The target was an HTH luxR-type domain-containing protein.

Target sequence: MNTWGLSAEGCTREQGLAALSDQQRAVLRCLARGLADHEIARVLAVSQRQVGAVVTEILRALDLRDRMAAVVFAHETGIIRLPVPGGPG

Starting nanobody (numbered sequentially, not by an antibody scheme): QVQLVESGGGLVQPGGSLRLSCAASGRIPKSEKFNWVRQPPGKGLEWVSGIKGILLKPTYADSVEGRFTIIRDNDKKMVYLQMTSLKTEDTAVYYCARTGQRRGLSEYEGQGTQVTVSS

Backbone model:
Amino acid sequence: MNTWGLSAEGCTREQGLAALSDQQRAVLRCLARGLADHEIARVLAVSQRQVGAVVTEILRALDLRDRMAAVVFAHETGIIRLPVPGGPG
Amino acid sequence: QVQLVESGGGLVQPGGSLRLSCAASGRIPKSEKFNWVRQPPGKGLEWVSGIKGILLKPTYADSVEGRFTIIRDNDKKMVYLQMTSLKTEDTAVYYCARTGQRRGLSEYEGQGTQVTVSS
Repeated sequence: MNTWGLSAEGCTREQGLAALSDQQRAVLRCLARGLADHEIARVLAVSQRQVGAVVTEILRALDLRDRMAAVVFAHETGIIRLPVPGGPG
Repeated sequence: QVQLVESGGGLVQPGGSLRLSCAASGRIPKSEKFNWVRQPPGKGLEWVSGIKGILLKPTYADSVEGRFTIIRDNDKKMVYLQMTSLKTEDTAVYYCARTGQRRGLSEYEGQGTQVTVSS
């Protein structure tokens, strides 16, 4: 039985994650692995300013209050282990 | 509102052990997940471990698997993090936290407890 992604009376964490762009998902994965913004910028070859903006987009898209909540949410949903989808962002 | 109070941090030598405690001071639904998250100096927030209920297998970050054990005691309303084989890179402020899947469930976090691993 796949308990991850079970239906609920609202949006599931996996459904919210599916709506993120490839860039947003990559940043969230890095954030969840404990990387600081400058480390994320290095790994993804983008500016720190872009990292900060993407984190803000993620928090808004998932209705999360802060980076701590995003880190916990990412691990509860298992995004750290999901493949990055190839497709339109 | 639920407050979470962490304790048990301190200074320890590499290879040593510590047990962190997280006491809940309010109503805690049994369905809620508890997590340990740490912040090393100058670094981002790193998820360490999570546990849903006493019968579910806990989960761990790769960096701590085999060395740390998360324990949930529903009778005492406590969550613990048993740390062994500590390394200098485990130095961080450790937070007990929970975040719900839905808006308004929970986002409580304590002030944290400092763990310093230094020879």

All structures and binding outcomes here were computed, and none was measured in an assay.

Introducing E107D was predicted to raise binding to the target by a large margin. The binder's Glu107 had only grazed target Arg65. Asp107 formed a salt bridge with target Arg13, made backbone-mediated hydrogen bonds with Arg65, and rested against Arg65 and Ala69. Binder Gly44 also gained a backbone-to-backbone hydrogen bond with target Gly34. Aspartate carries the same charge on a side chain one methylene shorter, so the gain probably came from better placement of the carboxylate. This mutant became the incumbent.

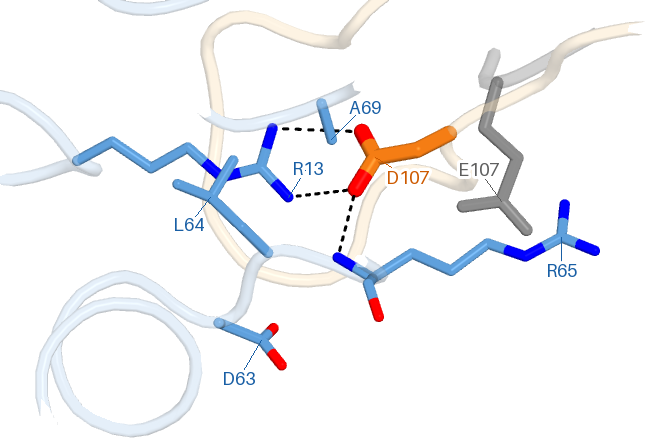
E107D, with the old side chain in gray, the new one in orange, and target Arg13, Asp63, Leu64, Arg65 and Ala69 in blue. These views use one predicted model apiece and draw its polar contacts as dashes; the text counts only contacts that most of the models share.

Adding K33R+D107E to the binder made predicted binding weaker. Arg33 kept the lysine's contact with target Glu76 and added a salt bridge to it. Glu107 still paired with target Arg13, but lost its hydrogen bond to the Arg65 backbone and its packing against Arg65 and Ala69. The new charge pair apparently could not make up for the looser fit at 107.

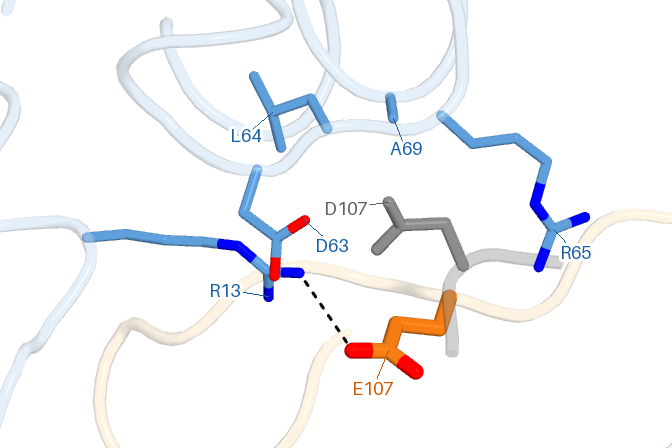
D107E beside target Arg13, Arg65 and Ala69.

Swapping in R102L left the nanobody a weaker predicted binder than the incumbent. Binder Arg102 had only brushed target Arg13, whereas Leu102 settled against target Leu64, Ala69 and Val72, and binder Thr99 gained a hydrogen bond to target Glu76. However, the backbone hydrogen bonds from binder Gly100 to target Arg13 and from binder Asp107 to target Arg65 disappeared, as did binder Glu109's packing against target Met68. Seating the leucine on that hydrophobic patch may have pulled the loop out of position.

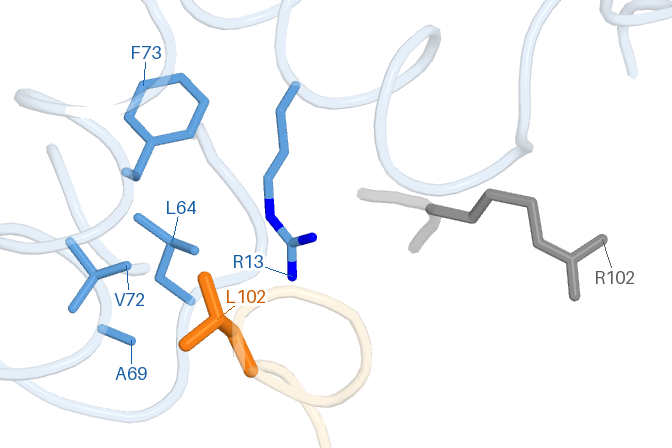
R102L near target Leu64, Ala69 and Val72, with the old binder overlaid on the new pose.

When introduced into the incumbent, R102Y impaired modelled binding. Tyr102 found no lasting contact, and the binder shifted on the target. Binder Thr99 gained a hydrogen bond to target Glu76, and binder Tyr108 met target Met68 in place of Glu109. That glutamate also moved clear of the like-charged target Asp66, but binder Asp107 again lost its backbone hydrogen bond to target Arg65, which may have mattered more.

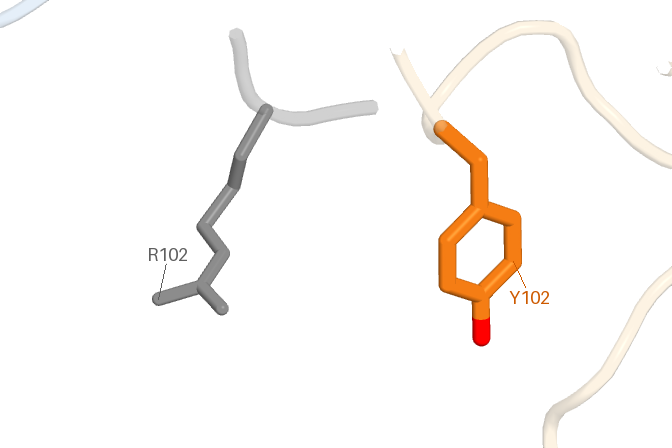
R102Y, with the old binder overlaid on the new pose and no target residue near enough to draw.

The complex with the T99H+R103W mutant was predicted to be less tight than the incumbent's. Binder Thr99 had sat against target Val72, and binder Arg103 against target Asp63. His99 merely skimmed Val72 and Glu76, and Trp103 hardly reached Asp63, which instead formed a salt bridge with binder Arg102. Both rings seemed to fit poorly, though their effects could not be separated.

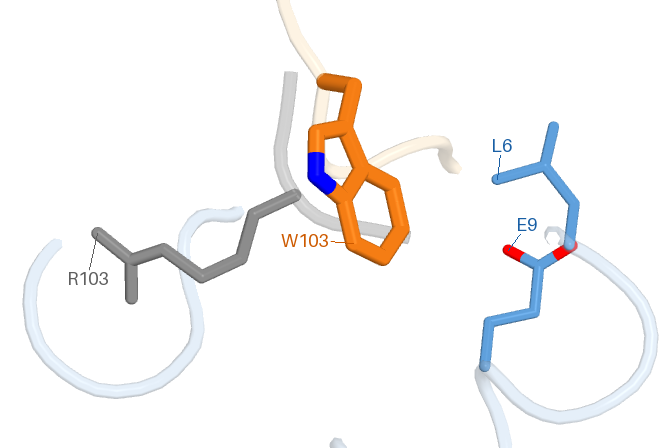
R103W with target Leu6 and Glu9, the old binder superimposed on the new pose.

The K30S+D107E mutant was classed as affinity-reducing in the predictions. Neither lysine nor serine at binder position 30 made a consistent target contact. Glu107 kept the salt bridge with target Arg13 and the contact with Ala69, but no longer packed against Arg65 or hydrogen-bonded to that residue's backbone. The longer acid was again the likelier cause.

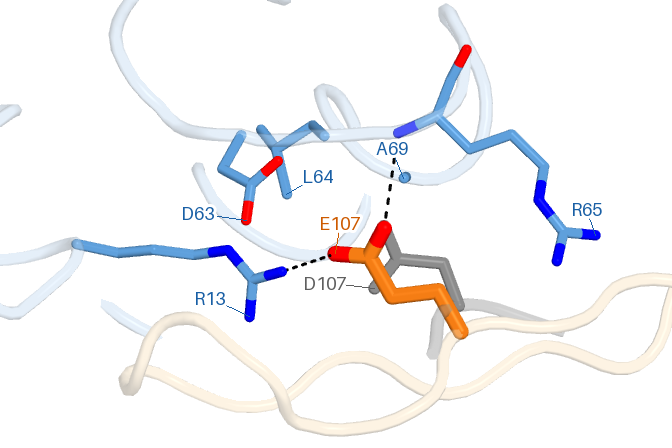
D107E among target Arg13, Asp63, Leu64, Arg65 and Ala69.

Introducing R102Y+L105W lowered computed binding to the target. Binder Leu105 had had no regular partner, and Trp105 now lay against target Arg13 and Leu64, while Tyr102 remained unengaged. The binder shifted, and its Gly100 and Asp107 lost their backbone hydrogen bonds to target Arg13 and Arg65, respectively. As with Leu102, extra packing seemed a poor trade for those bonds.

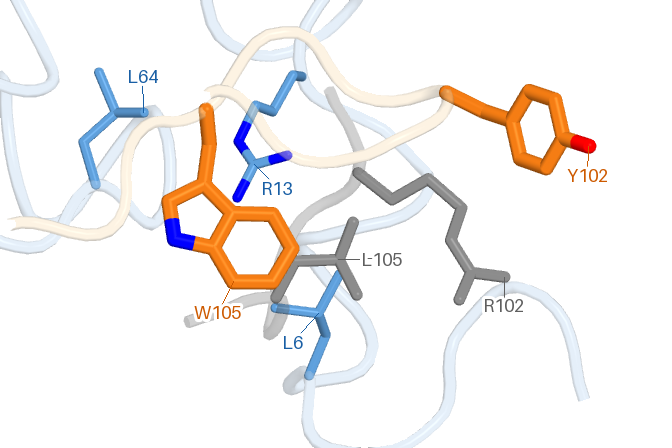
L105W and R102Y with target Leu6, Arg13 and Leu64, the old binder overlaid on the new pose.

Adding N35G+R103I made predicted binding far weaker. Binder Asn35 had packed against target Val72 and hydrogen-bonded to Glu76, and glycine, with no side chain, did neither. Ile103 made only glancing contact with target Arg13 and Asp63. The pose moved, binder Ala97 left target Met68, and the backbone hydrogen bonds of binder Gly100 and Asp107 were lost again. Removing the asparagine plausibly cost a good deal, but this pair did not isolate it.

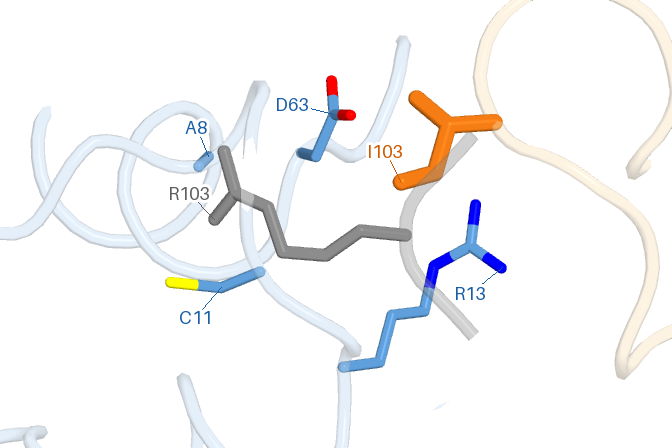
R103I with target Ala8, Cys11, Arg13 and Asp63, the old binder superimposed on the new pose.

Swapping in F34N+L105E left the nanobody a stronger predicted binder. Binder position 34 had no persistent target contact before or after, while Glu105 gained a backbone hydrogen bond to target Arg13. Nearby, binder Gln101 and Arg103 formed backbone-to-backbone hydrogen bonds with target Arg13 and Cys11, respectively, and binder Arg102 bonded to the backbone of target Gly10. Replacing the hydrophobic side chains may have let this loop, CDR3, lie along the target's chain, although neither substitution could be credited alone. Both were carried forward with Asp107 as the new incumbent.

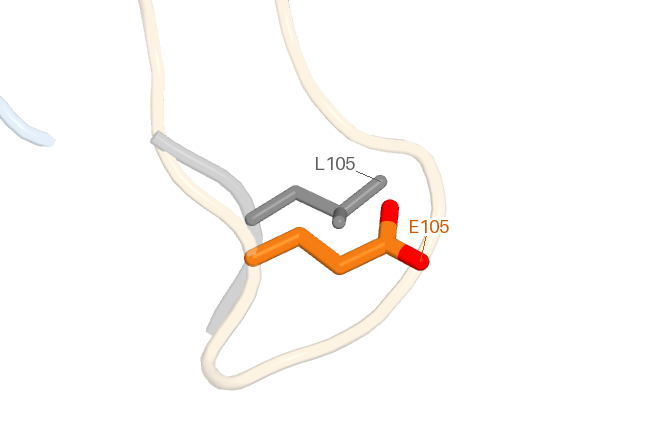
L105E, with no target residue close enough to be drawn.

When introduced into this incumbent, R102S impaired predicted binding. By now binder Arg102 lay along target Gly10, Cys11 and Thr12 and hydrogen-bonded to the Gly10 backbone. Serine kept only a faint contact with Cys11, and binder Asp107 lost its backbone hydrogen bond to target Arg65. Serine was probably too short to cover that stretch.

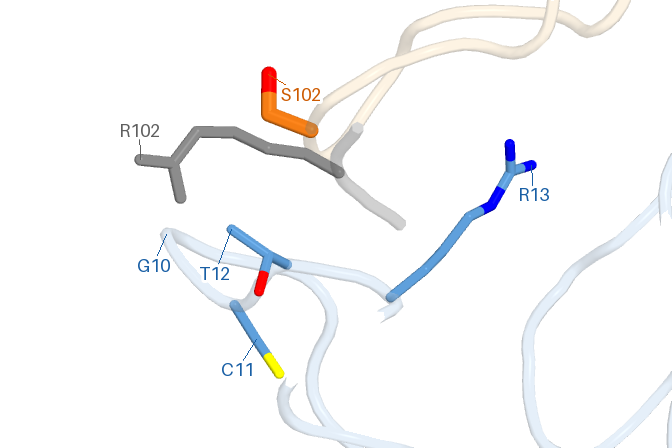
R102S alongside target Gly10, Cys11, Thr12 and Arg13.

The R103N mutant was modelled as binding less tightly than the incumbent. Binder Arg103 had paired backbones with target Cys11 while also bonding to the Ala61 backbone and touching Asp63. Asn103 engaged only Cys11. Binder Gln101 and Arg102 lost their hydrogen bonds to target Arg13 and Gly10, and a new salt bridge from binder Glu109 to target Arg65 did not compensate. Arginine's reach appeared to help link separate stretches of the target.

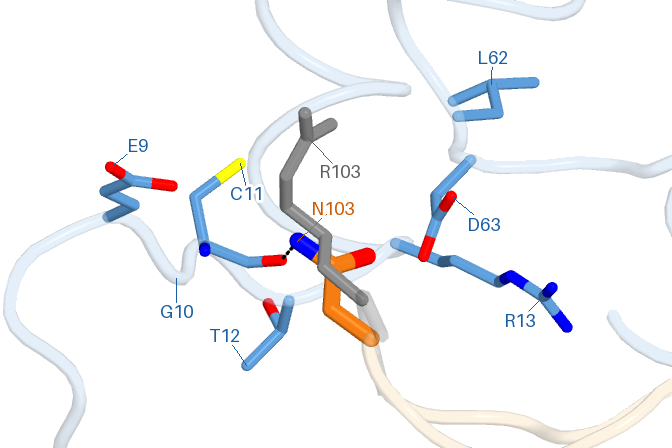
R103N with target Glu9 through Arg13, Leu62 and Asp63.

The N35Y mutant was predicted to be strongly affinity-reducing. Like the asparagine, Tyr35 packed against target Val72 and hydrogen-bonded to Glu76, so the local contacts did not explain the drop. Farther away, binder Arg103 gained contact with target Arg13, binder Arg102 lost its bond to target Gly10, and binder Glue109 came off target Arg65. One possibility is that the bulky ring could not be accommodated without disturbing CDR3.

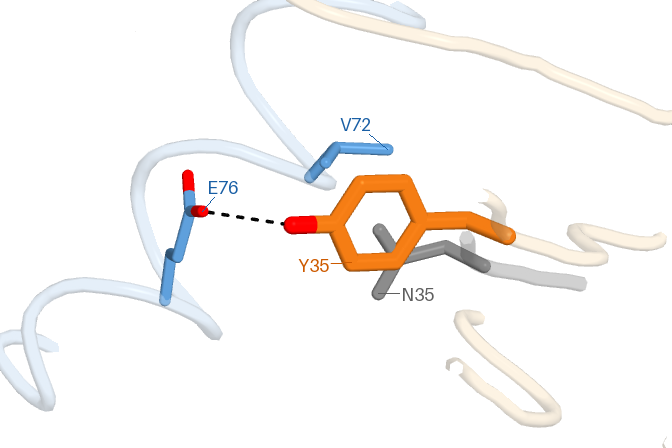
N35Y facing target Val72 and Glu76.

Introducing R102T+R103D was predicted to lower binding. Thr102 lost the arginine's hold on target Gly10 through Thr12. Asp103 gave up target Cys11, Ala61 and Asp63 and ended up against Glu9, where like charges should repel. Binder Lys33 lost a salt bridge with target Glu76, and binder Gln101 and Gly104 lost backbone hydrogen bonds. New contacts from binder Thr99 to target Phe73 and binder Glu109 to target Arg65 were evidently not enough.

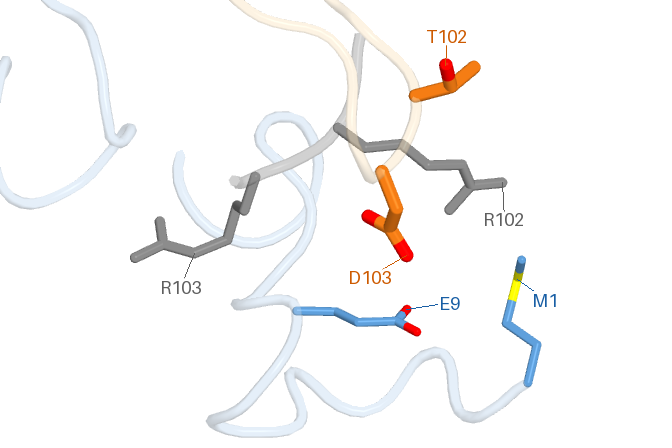
R103D and R102T with target Met1 and Glu9, the old binder overlaid on the new pose.

Adding G104Y to the binder made computed binding weaker. Gly104 had made a backbone hydrogen bond to target Asp63, whereas Tyr104 only brushed that residue. Glycine can adopt backbone angles that are costly for other amino acids, and the loop may have needed that freedom to form the bond.

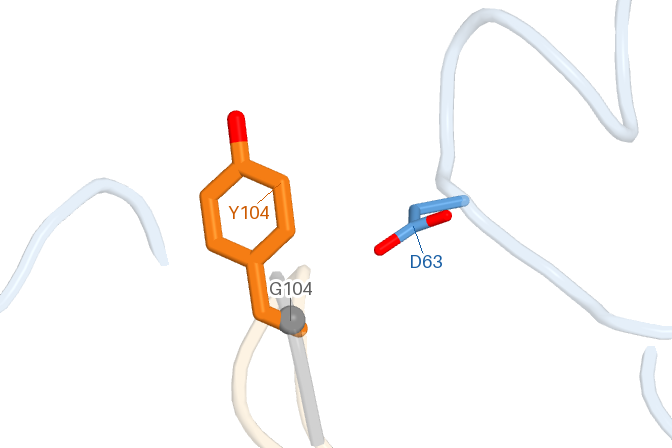
G104Y next to target Asp63.

Swapping in K30S left the nanobody about as good a predicted binder as before, and the incumbent was kept. Neither Lys30 nor Ser30 engaged the target in any sustained way. Although the background had changed, this supported the reading that D107E had caused the loss in K30S+D107E.

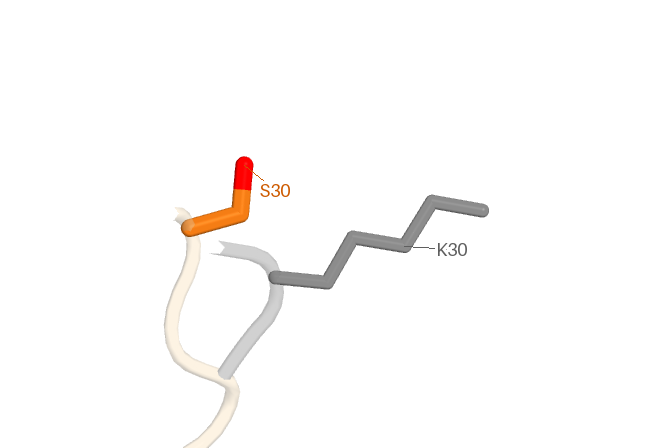
K30S, with no target residue within drawing range.

When introduced together, R103Y+D107L impaired modelled binding. Tyr103 traded the arginine's contacts for a hydrogen bond to the backbone of target Glu9 and packing against Gly10 and Cys11. Leu107 found hydrophobic partners in target Met68, Ala69 and Val72, but gave up the Arg13 salt bridge and the Arg65 hydrogen bonds. Binder Lys33, Thr99 and Gly100 lost interactions too. Leucine resembles aspartate in shape, so the missing carboxylate was a likely contributor.

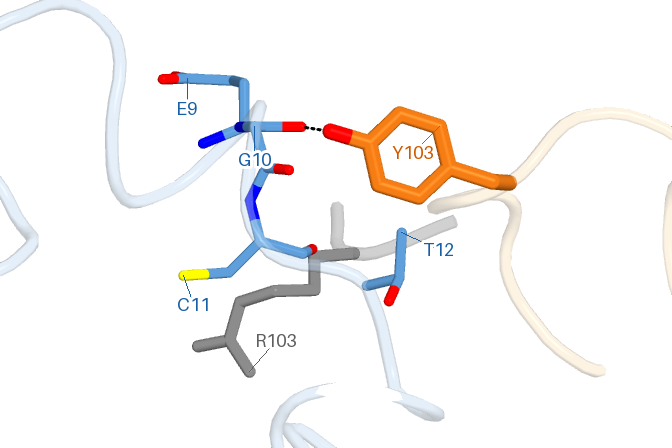
R103Y with target Glu9 through Thr12, the old binder superimposed on the new pose.

The complex with the N35F+T99I mutant was predicted to be far less tight than the incumbent's. Packing survived, with Phe35 against target Val72 and Glu76, and Ile99 against target Ala69, Val72 and Phe73. Neither side chain could donate the hydrogen bond that its predecessor had made to Glu76, and binder Asp107 lost its backbone bond to target Arg65. Depriving Glu76 of those partners probably hurt, but Tyr35 had kept its bond and also fared badly, so bulk at 35 was suspect as well.

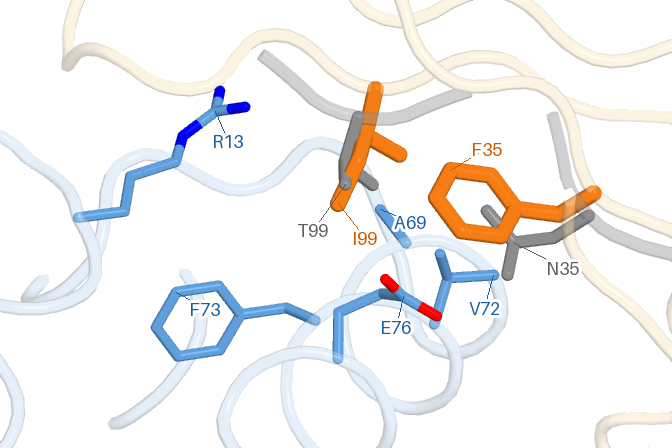
T99I and N35F with target Arg13, Ala69, Val72, Phe73 and Glu76.

The T99Q+D107L mutant came out as affinity-reducing in the predictions. Gln99 only grazed target Val72 and Glu76, losing the threonine's close packing and hydrogen bond. Leu107 touched target Ala69 and Val72 but again lacked the polar links to Arg13 and Arg65. Binder Gly100 and Gln101 lost their hydrogen bonds to target Arg13, and binder Arg102 its bond to target Gly10, suggesting that the ends of the loop helped position its middle.

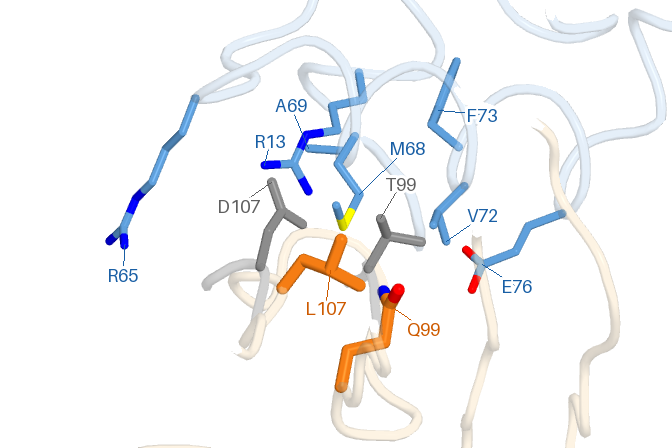
D107L and T99Q with target Arg13, Arg65, Ala69, Val72 and Glu76.

The best design overall was E107D+F34N+L105E, which was predicted to bind far better than the starting nanobody and had a confidently modelled interface.

Final sequence: QVQLVESGGGLVQPGGSLRLSCAASGRIPKSEKNNWVRQPPGKGLEWVSGIKGILLKPTYADSVEGRFTIIRDNDKKMVYLQMTSLKTEDTAVYYCARTGQRRGESDYEGQGTQVTVSS

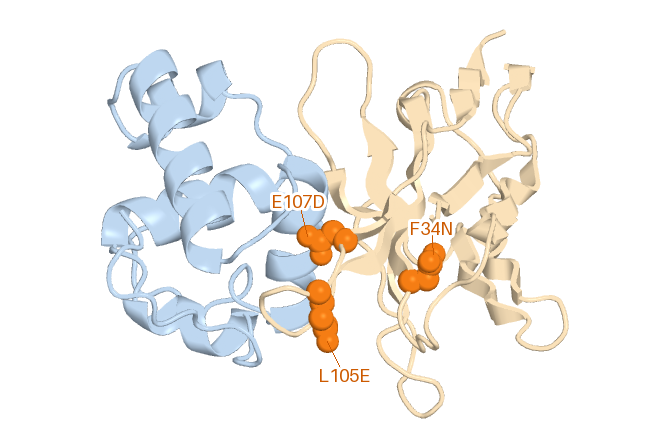
The whole final complex, with the target in pale blue, the binder in pale orange, and side chains that differ from the start as orange spheres.

Against this target, the predictions favored a polar CDR3 held in place by hydrogen bonds, many involving backbone. Aspartate at binder position 107, engaging target Arg13 and Arg65, was the clearest preference, and mutants with glutamate or leucine there did worse. Arginines at 102 and 103 and glycine at 104 suited the target's Gly10 to Thr12 stretch and the region around Asp63. Binder Asn34 and Glu105 helped as a pair, while position 30 tolerated serine.

Facing target Val72 and Glu76, the predictions favored small side chains that could both pack and donate a hydrogen bond, namely binder Asn35 and Thr99, with Lys33 supplying a countercharge. Hydrophobic contact came from binder Val37, Leu45 and Tyr95 around target Met68, and binder Trp47 against target His75, although none of these was varied. The things to avoid were aromatic rings at 35, replacements for the arginines at 102 and 103, and large hydrophobic residues in CDR3 that gained packing at the expense of the loop's hydrogen bonds.